Researcher: The target is the DUF7344 domain-containing protein from Halobacteria, and a 66-residue minibinder is the first template.

Target sequence: MTETTGAVTDAFTALTDPVRRYVLYYLTNQEAPVSFDSLTTQAAAWDTDSEPDAVDDETLAEVRTALYHVHLPKLADLGVITYEANPGEIALTDDTDSLDPFLEPARQADLGTGTPTEQV
Starting binder sequence: SNYPNEPAYPEAFVDEYGDTYLLLRIRKKLLDKAILKTIEAMSKFLGAPVEIYEDGDYIDFLFKLN

Predicted starting complex, target first:
């Protein structure tokens, strides 16, 4: 197996879950580390197609649990984020660039032109 | 969420003729447009066409690497 095969298998691991994909999309739009609580709220809102202030507490708790125990550790293990559970800040690493060929097409499918109503 | 039942680990193997393959497997119910676009990008990145097989509850994406 080659380095290109490793990149593909790593990308498959990172991108097979919609919440994990959204974490990467959100972080690529931020210029600074984000708090765990802010990321949780945004991911929960996206996952339920809701406004951030409209997400109920049960959904927030479920998404928080999945991010804390599954998604953020998996992304950190792949080396694409830094994640410190306390004080709970998350940032991209330079190694995230290796996902770009796969992340951008996925992003267009998830976030793309499906609802381009307020582009002006 | 699929985190209690994550897809099977990606599998690379070599057949009896020495040809190398990469198999990516996911449960059918987890497949979405974003994953399909990712697979398409992987085919271009590898320079290898992908064959798609349905097997019960799974979808297999098979890349022939050589």

Everything said here about structure and binding comes from computation; none of it has been measured in a laboratory.

The first mutant is I26→V/K33→R. I26 is on the binder's second strand and K33 is on its first helix. What happens?

Modeller: Predicted binding is about the same, so the template stays as it is. I26 rests against the target's T16, while the shorter V26 only grazes the target's F12. R33 makes fuller contact with the target's A109 than K33 does. The small loss at 26 may be offset by the longer reach at 33.

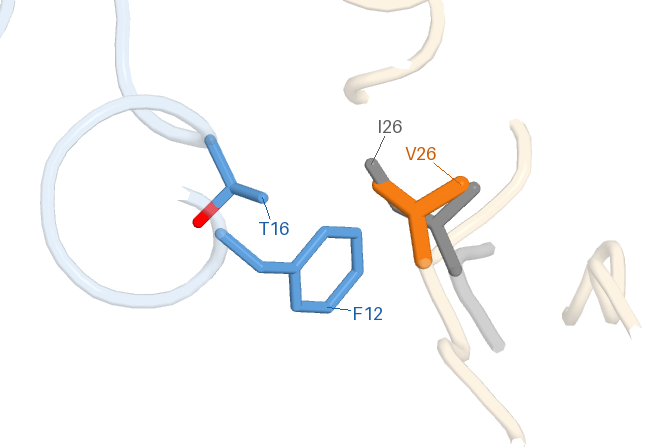
I26→V beside the target's F12 and T16, with the old side chain in gray, the new one in orange and the target's residues in blue. Here and below, any dashes link polar atoms that lie close in one sampled model; a bond that most other predictions lack is treated as absent in the text.

Researcher: Next is E6→L/K37→R. Position 6 is in a loop near the binder's start, and 37 is on the first helix.

Modeller: This mutant is predicted to bind more tightly, and it becomes the template. The contacts explain little of that. E6 has only a slight touch on the target's K74, and L6 has no lasting contact. K37 and R37 both lie against the target's P105. Elsewhere, the binder's A8 now meets the target's T16 and its L65 meets T5. The two mutations come together, so neither can be credited alone.

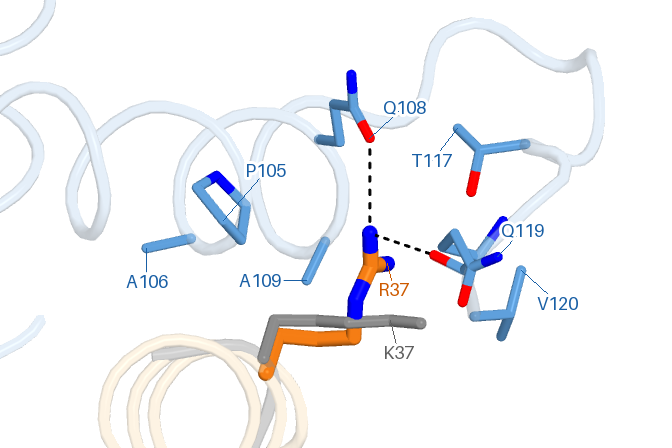
K37→R near the target's P105, A106 and A109.

Researcher: On that new template, what does A8→K/P10→V do? Both residues are on the first strand.

Modeller: Binding is predicted to be unchanged, and the template stays. A8 sits against the target's F12 and T16. K8 keeps T16 and hydrogen-bonds to both its side chain and its backbone, but it loses F12 and brings a positive charge close to the target's R20. That repulsion may cancel the gain from the hydrogen bonds. V10 covers the target's T9 and F12 just as P10 does.

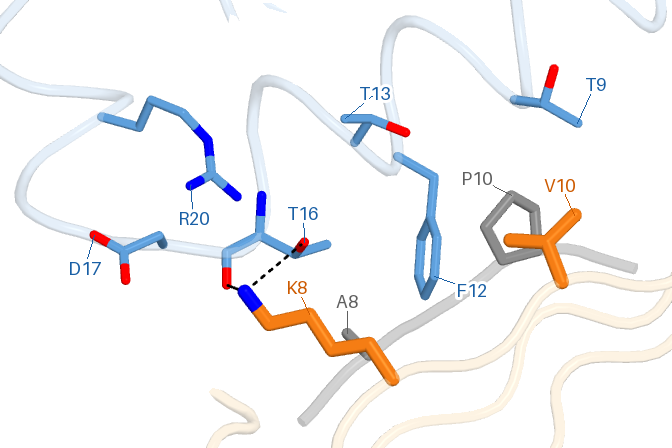
A8→K/P10→V near the target's T9, F12, T16 and R20.

Researcher: The first strand again: P10→S/A12→V.

Modeller: The computed ranking improves: this mutant is predicted to bind more tightly and is the new template. The contacts don't show why. S10 touches the target's T9 and F12 more lightly than P10 does, and V12 gains only a faint contact with the target's T5. The binder's I39 also loses F12, and its L65 loses T5. The benefit belongs to the pair until something separates them.

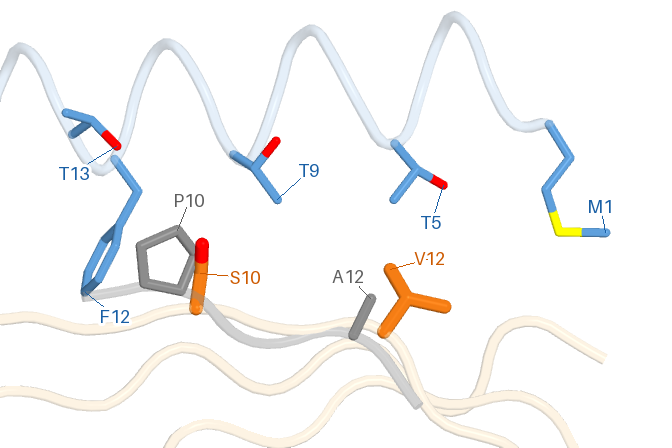
P10→S/A12→V near the target's M1, T5, T9 and F12.

Researcher: Now the first helix, with K33→E/I35→L. This reverses a charge and reshapes a greasy side chain.

Modeller: No real change is predicted, so the template is kept. E33 still lies on the target's A109, and L35 still lies on T16, as I35 does. A109 is a small, uncharged neighbor, which may be why the sign of the charge at 33 matters little. The binder's T38 also gains a hydrogen bond to the backbone of the target's F102, with no visible benefit.

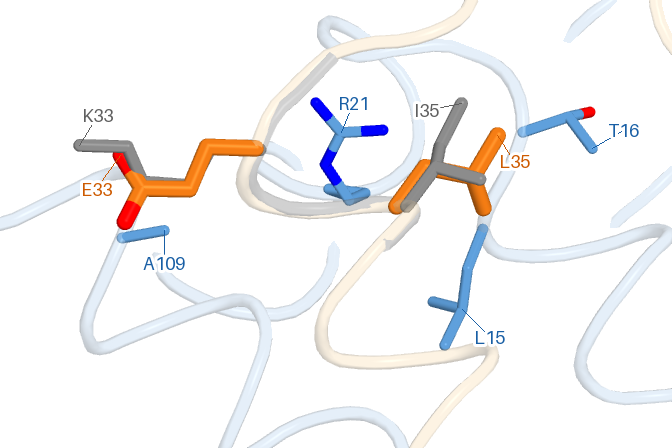
K33→E/I35→L near the target's T16, R21 and A109.

Researcher: Y9→F/F45→Y removes a hydroxyl from the first strand and adds one on the first helix. Does binding shift?

Modeller: It is predicted to stay level, and the template is unchanged. Residue 9 only brushes the target's F12 in either form. F45 is buried against the target's T4, A7, V8 and F102, and Y45 keeps all four. The aromatic ring, present in both, probably does most of the work.

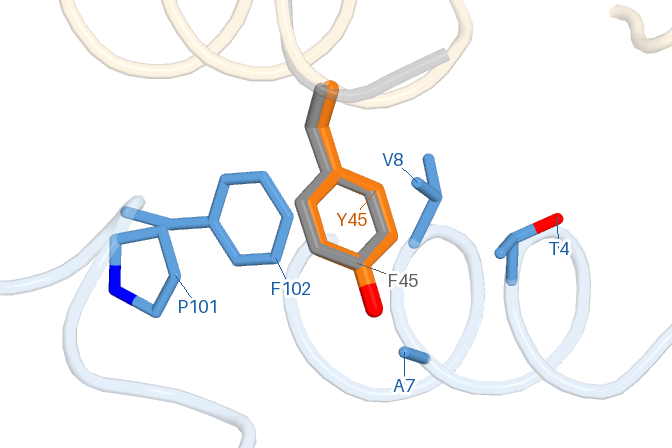
F45→Y among the target's T4, A7, V8 and F102.

Researcher: What about a bigger change in the same stretch of helix, F45→R/L46→Q?

Modeller: This mutant is predicted to bind far more weakly, and the template stays. R45 forms a salt bridge with the target's E3 and a hydrogen bond to the backbone of P101, but F45's contacts with T4, A7, V8 and F102 are gone. L46 sits on the target's V8, whereas Q46 only skims E3. The binder's L22 also loses T5 and V8. Polar side chains probably can't replace greasy ones here, though the pair doesn't show which mutation costs more.

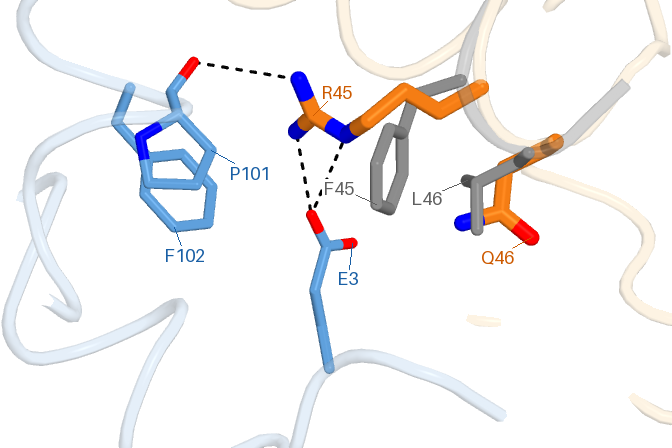
F45→R/L46→Q near the target's E3, P101 and F102, with the old binder laid onto the new pose.

Researcher: R37→E/L46→I returns to two of those helix positions. How does it compare with the template?

Modeller: The two are predicted to bind equally well, so the template remains. E37 stays against the target's P105 despite its reversed charge, and I46 stays on V8 as L46 does. A greasy side chain of similar size seems to be enough at 46.

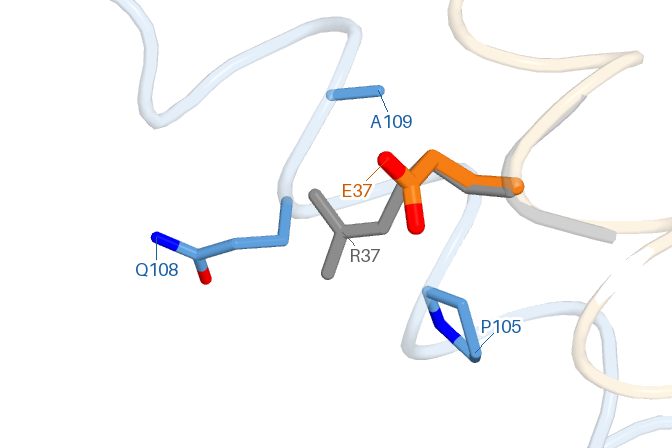
R37→E near the target's P105 and A109.

Researcher: R37→K/F45→Y restores the starting residue at 37. Does that undo anything?

Modeller: Apparently not: predicted binding holds steady, and the template is kept. K37 touches the target's P105 and also A109. Y45 keeps every contact of F45 and adds P101. Since K37 costs nothing visible in this pair, K37→R looks a less likely source of the earlier gain, although Y45 could be masking a small loss.

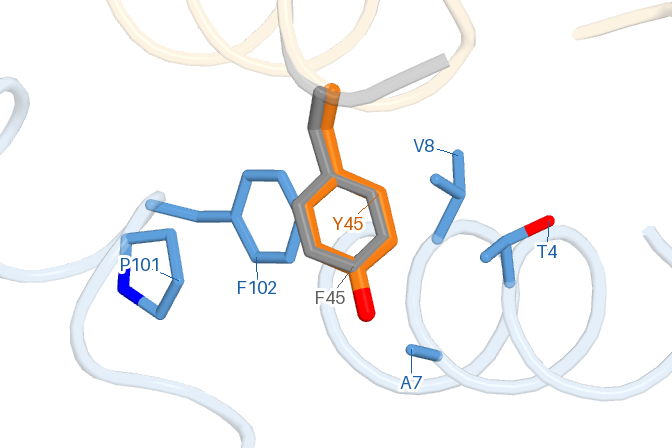
F45→Y among the target's T4, A7, V8, P101 and F102.

Researcher: V12→S/K33→H tests one of the newer residues on the first strand. Is V12 needed?

Modeller: Not on this evidence, because the mutant is predicted to bind about as well as the template, which stays. V12 has only a light touch on the target's T5, and S12 has no lasting contact. H33 rests more loosely on the target's A109 than K33 does. Both positions probably matter little because they hold so little of the target to begin with.

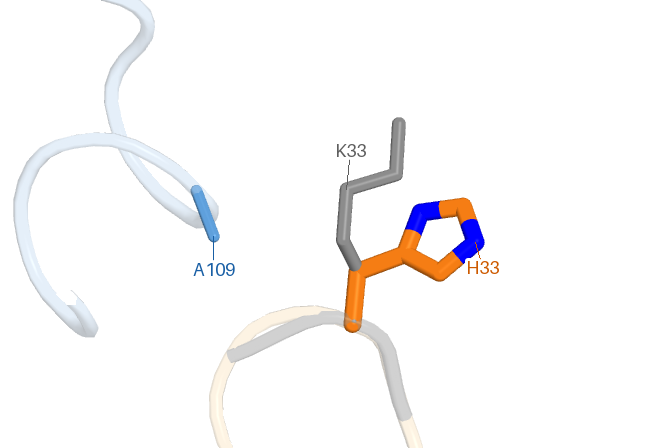
K33→H beside the target's A109.

Researcher: A8→P/M42→F puts a proline in the first strand and a ring in the middle of the first helix.

Modeller: Predicted binding becomes far weaker, and the template is retained. P8 still meets the target's F12 and T16 and adds T13. M42 reaches the target's V8, A11, F12 and F102, but F42 keeps only V8 and F102. The binder's F45 also loses T4 and A7. The rigid ring may fit this pocket less well than flexible methionine, but P8 could share the blame.

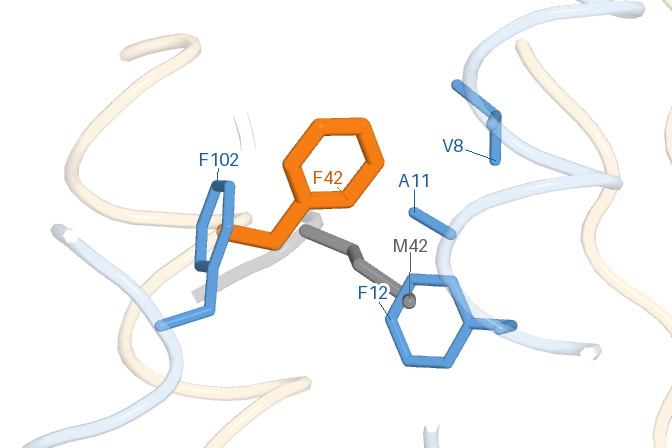
M42→F among the target's V8, A11, F12 and F102.

Researcher: K33→M/F63→I replaces a charge on the helix and trims a ring on the fourth strand.

Modeller: The forecast is flat, and the template stays. M33 has a weaker hold on the target's A109 than K33, and residue 63 has no lasting contact in either form. Position 33 has now accepted R, E, H and M, which suggests an edge that demands little.

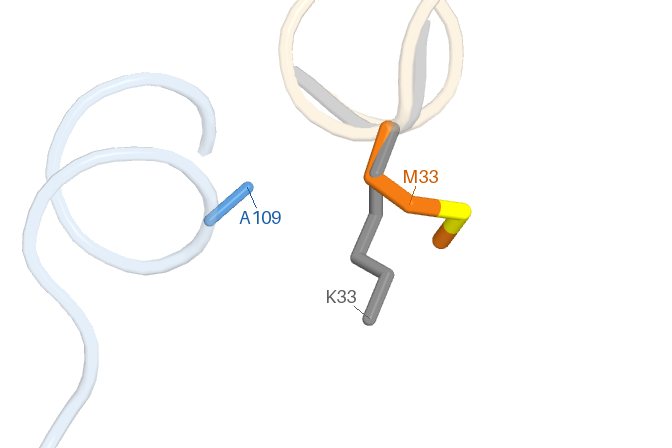
K33→M beside the target's A109.

Researcher: A34→G/L46→M thins one helix position and swaps one greasy side chain for another.

Modeller: Predicted binding doesn't move, and neither does the template. A34 sits on the target's R21 and A106, while G34 touches them only lightly. M46 stays on the target's V8, so 46 again accepts a greasy replacement. A34 has only a methyl group to lose, which may be why its removal is tolerated.

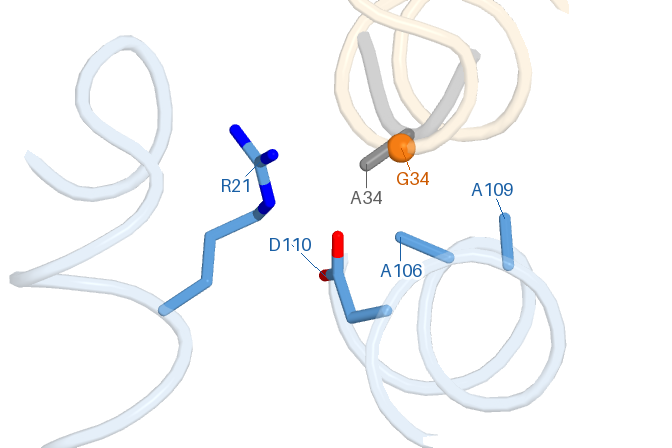
A34→G near the target's R21, A106, A109 and D110.

Researcher: L24→D/D32→Y puts a charge on the second strand and removes one from the loop before the helix.

Modeller: Surprisingly, binding is predicted to be about the same, so the template is kept. D24 still contacts the target's F12. D32 has a salt bridge with the target's R21 but also sits near D110, which carries the same charge. Y32 gives up both and rests on P18. Losing the attraction and the repulsion together may roughly balance.

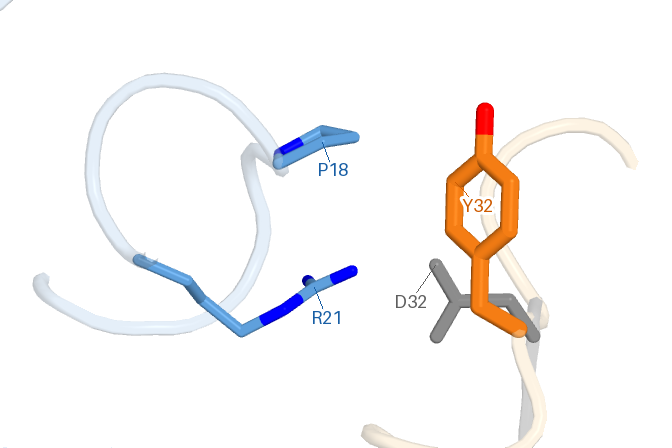
D32→Y near the target's P18 and R21.

Researcher: L24→F/M42→N enlarges the residue at 24 and makes 42 polar.

Modeller: This one is predicted to bind far more weakly, and the template stays. F24 actually gains contact, reaching the target's V8 and T9 as well as F12. N42 keeps V8 and F102 but loses A11 and F12. A short polar side chain probably suits this greasy pocket poorly, though F24 isn't cleared.

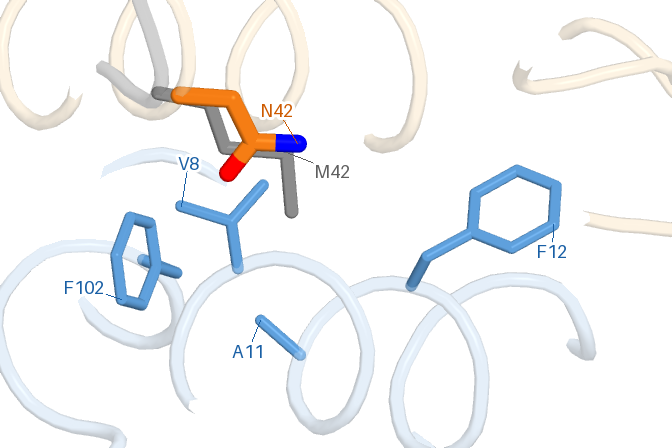
M42→N among the target's V8, A11, F12 and F102.

Researcher: A8→P/R37→Y brings proline back at 8, now with an aromatic ring at 37.

Modeller: It is predicted to bind more weakly, so the template is unchanged. P8 keeps the target's F12 but loses T16. Y37 holds P105 and adds A109. Elsewhere, the binder's I26 shifts from T16 to F12, and its A41 loses F102. P8 appears in two weaker mutants with different partners, which makes it a suspect rather than a proven cause.

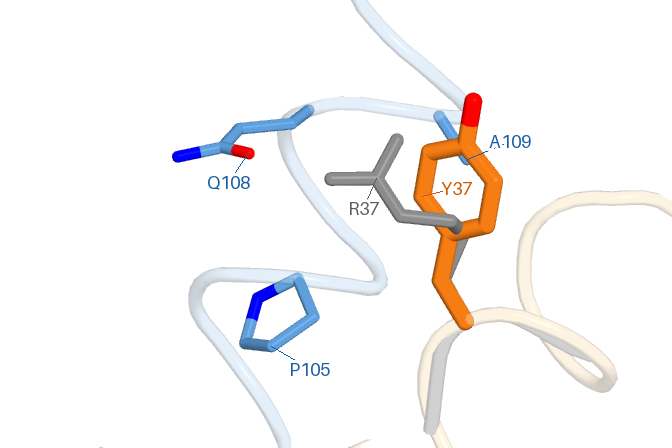
R37→Y near the target's P105 and A109.

Researcher: Which sequence is the best overall, and how does it differ from the start?

Modeller: It is the current template, which carries E6→L/P10→S/A12→V/K37→R. It is predicted to bind far more tightly than the starting design.

Best binder sequence: SNYPNLPAYSEVFVDEYGDTYLLLRIRKKLLDKAILRTIEAMSKFLGAPVEIYEDGDYIDFLFKLN

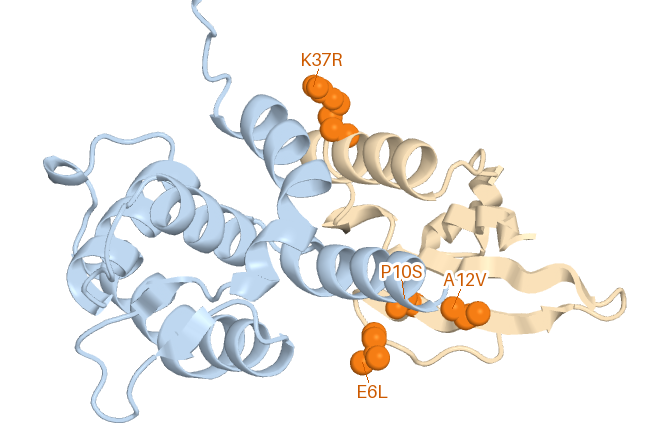
The whole complex, with the target in pale blue, the binder in pale orange and the side chains that differ from the start shown as orange spheres.

Researcher: So what does this target want from a binder?

Modeller: The predictions favor a greasy helix face set against the target's T4, A7, V8, A11, F12 and F102. Position 45 wants an aromatic ring, either F or Y. Position 46 accepts L, I or M. At 42, methionine is the safest choice, since both mutants that replace it are far weaker, though each carries a second mutation. L22, on the second strand, adds contact with T5, V8 and T9 but is never mutated.

Researcher: And where is there freedom?

Modeller: At the rim. Position 33 tolerates either charge or none, and 37 accepts K, R or E. I26→V, I35→L and A34→G also pass without a predicted loss, and the D32 salt bridge seems dispensable, at least alongside D24. The predictions advise against putting R and Q together at 45 and 46, and they urge caution with proline at 8. The gains from E6→L/K37→R and P10→S/A12→V are best kept as pairs, because the contacts don't reveal their source.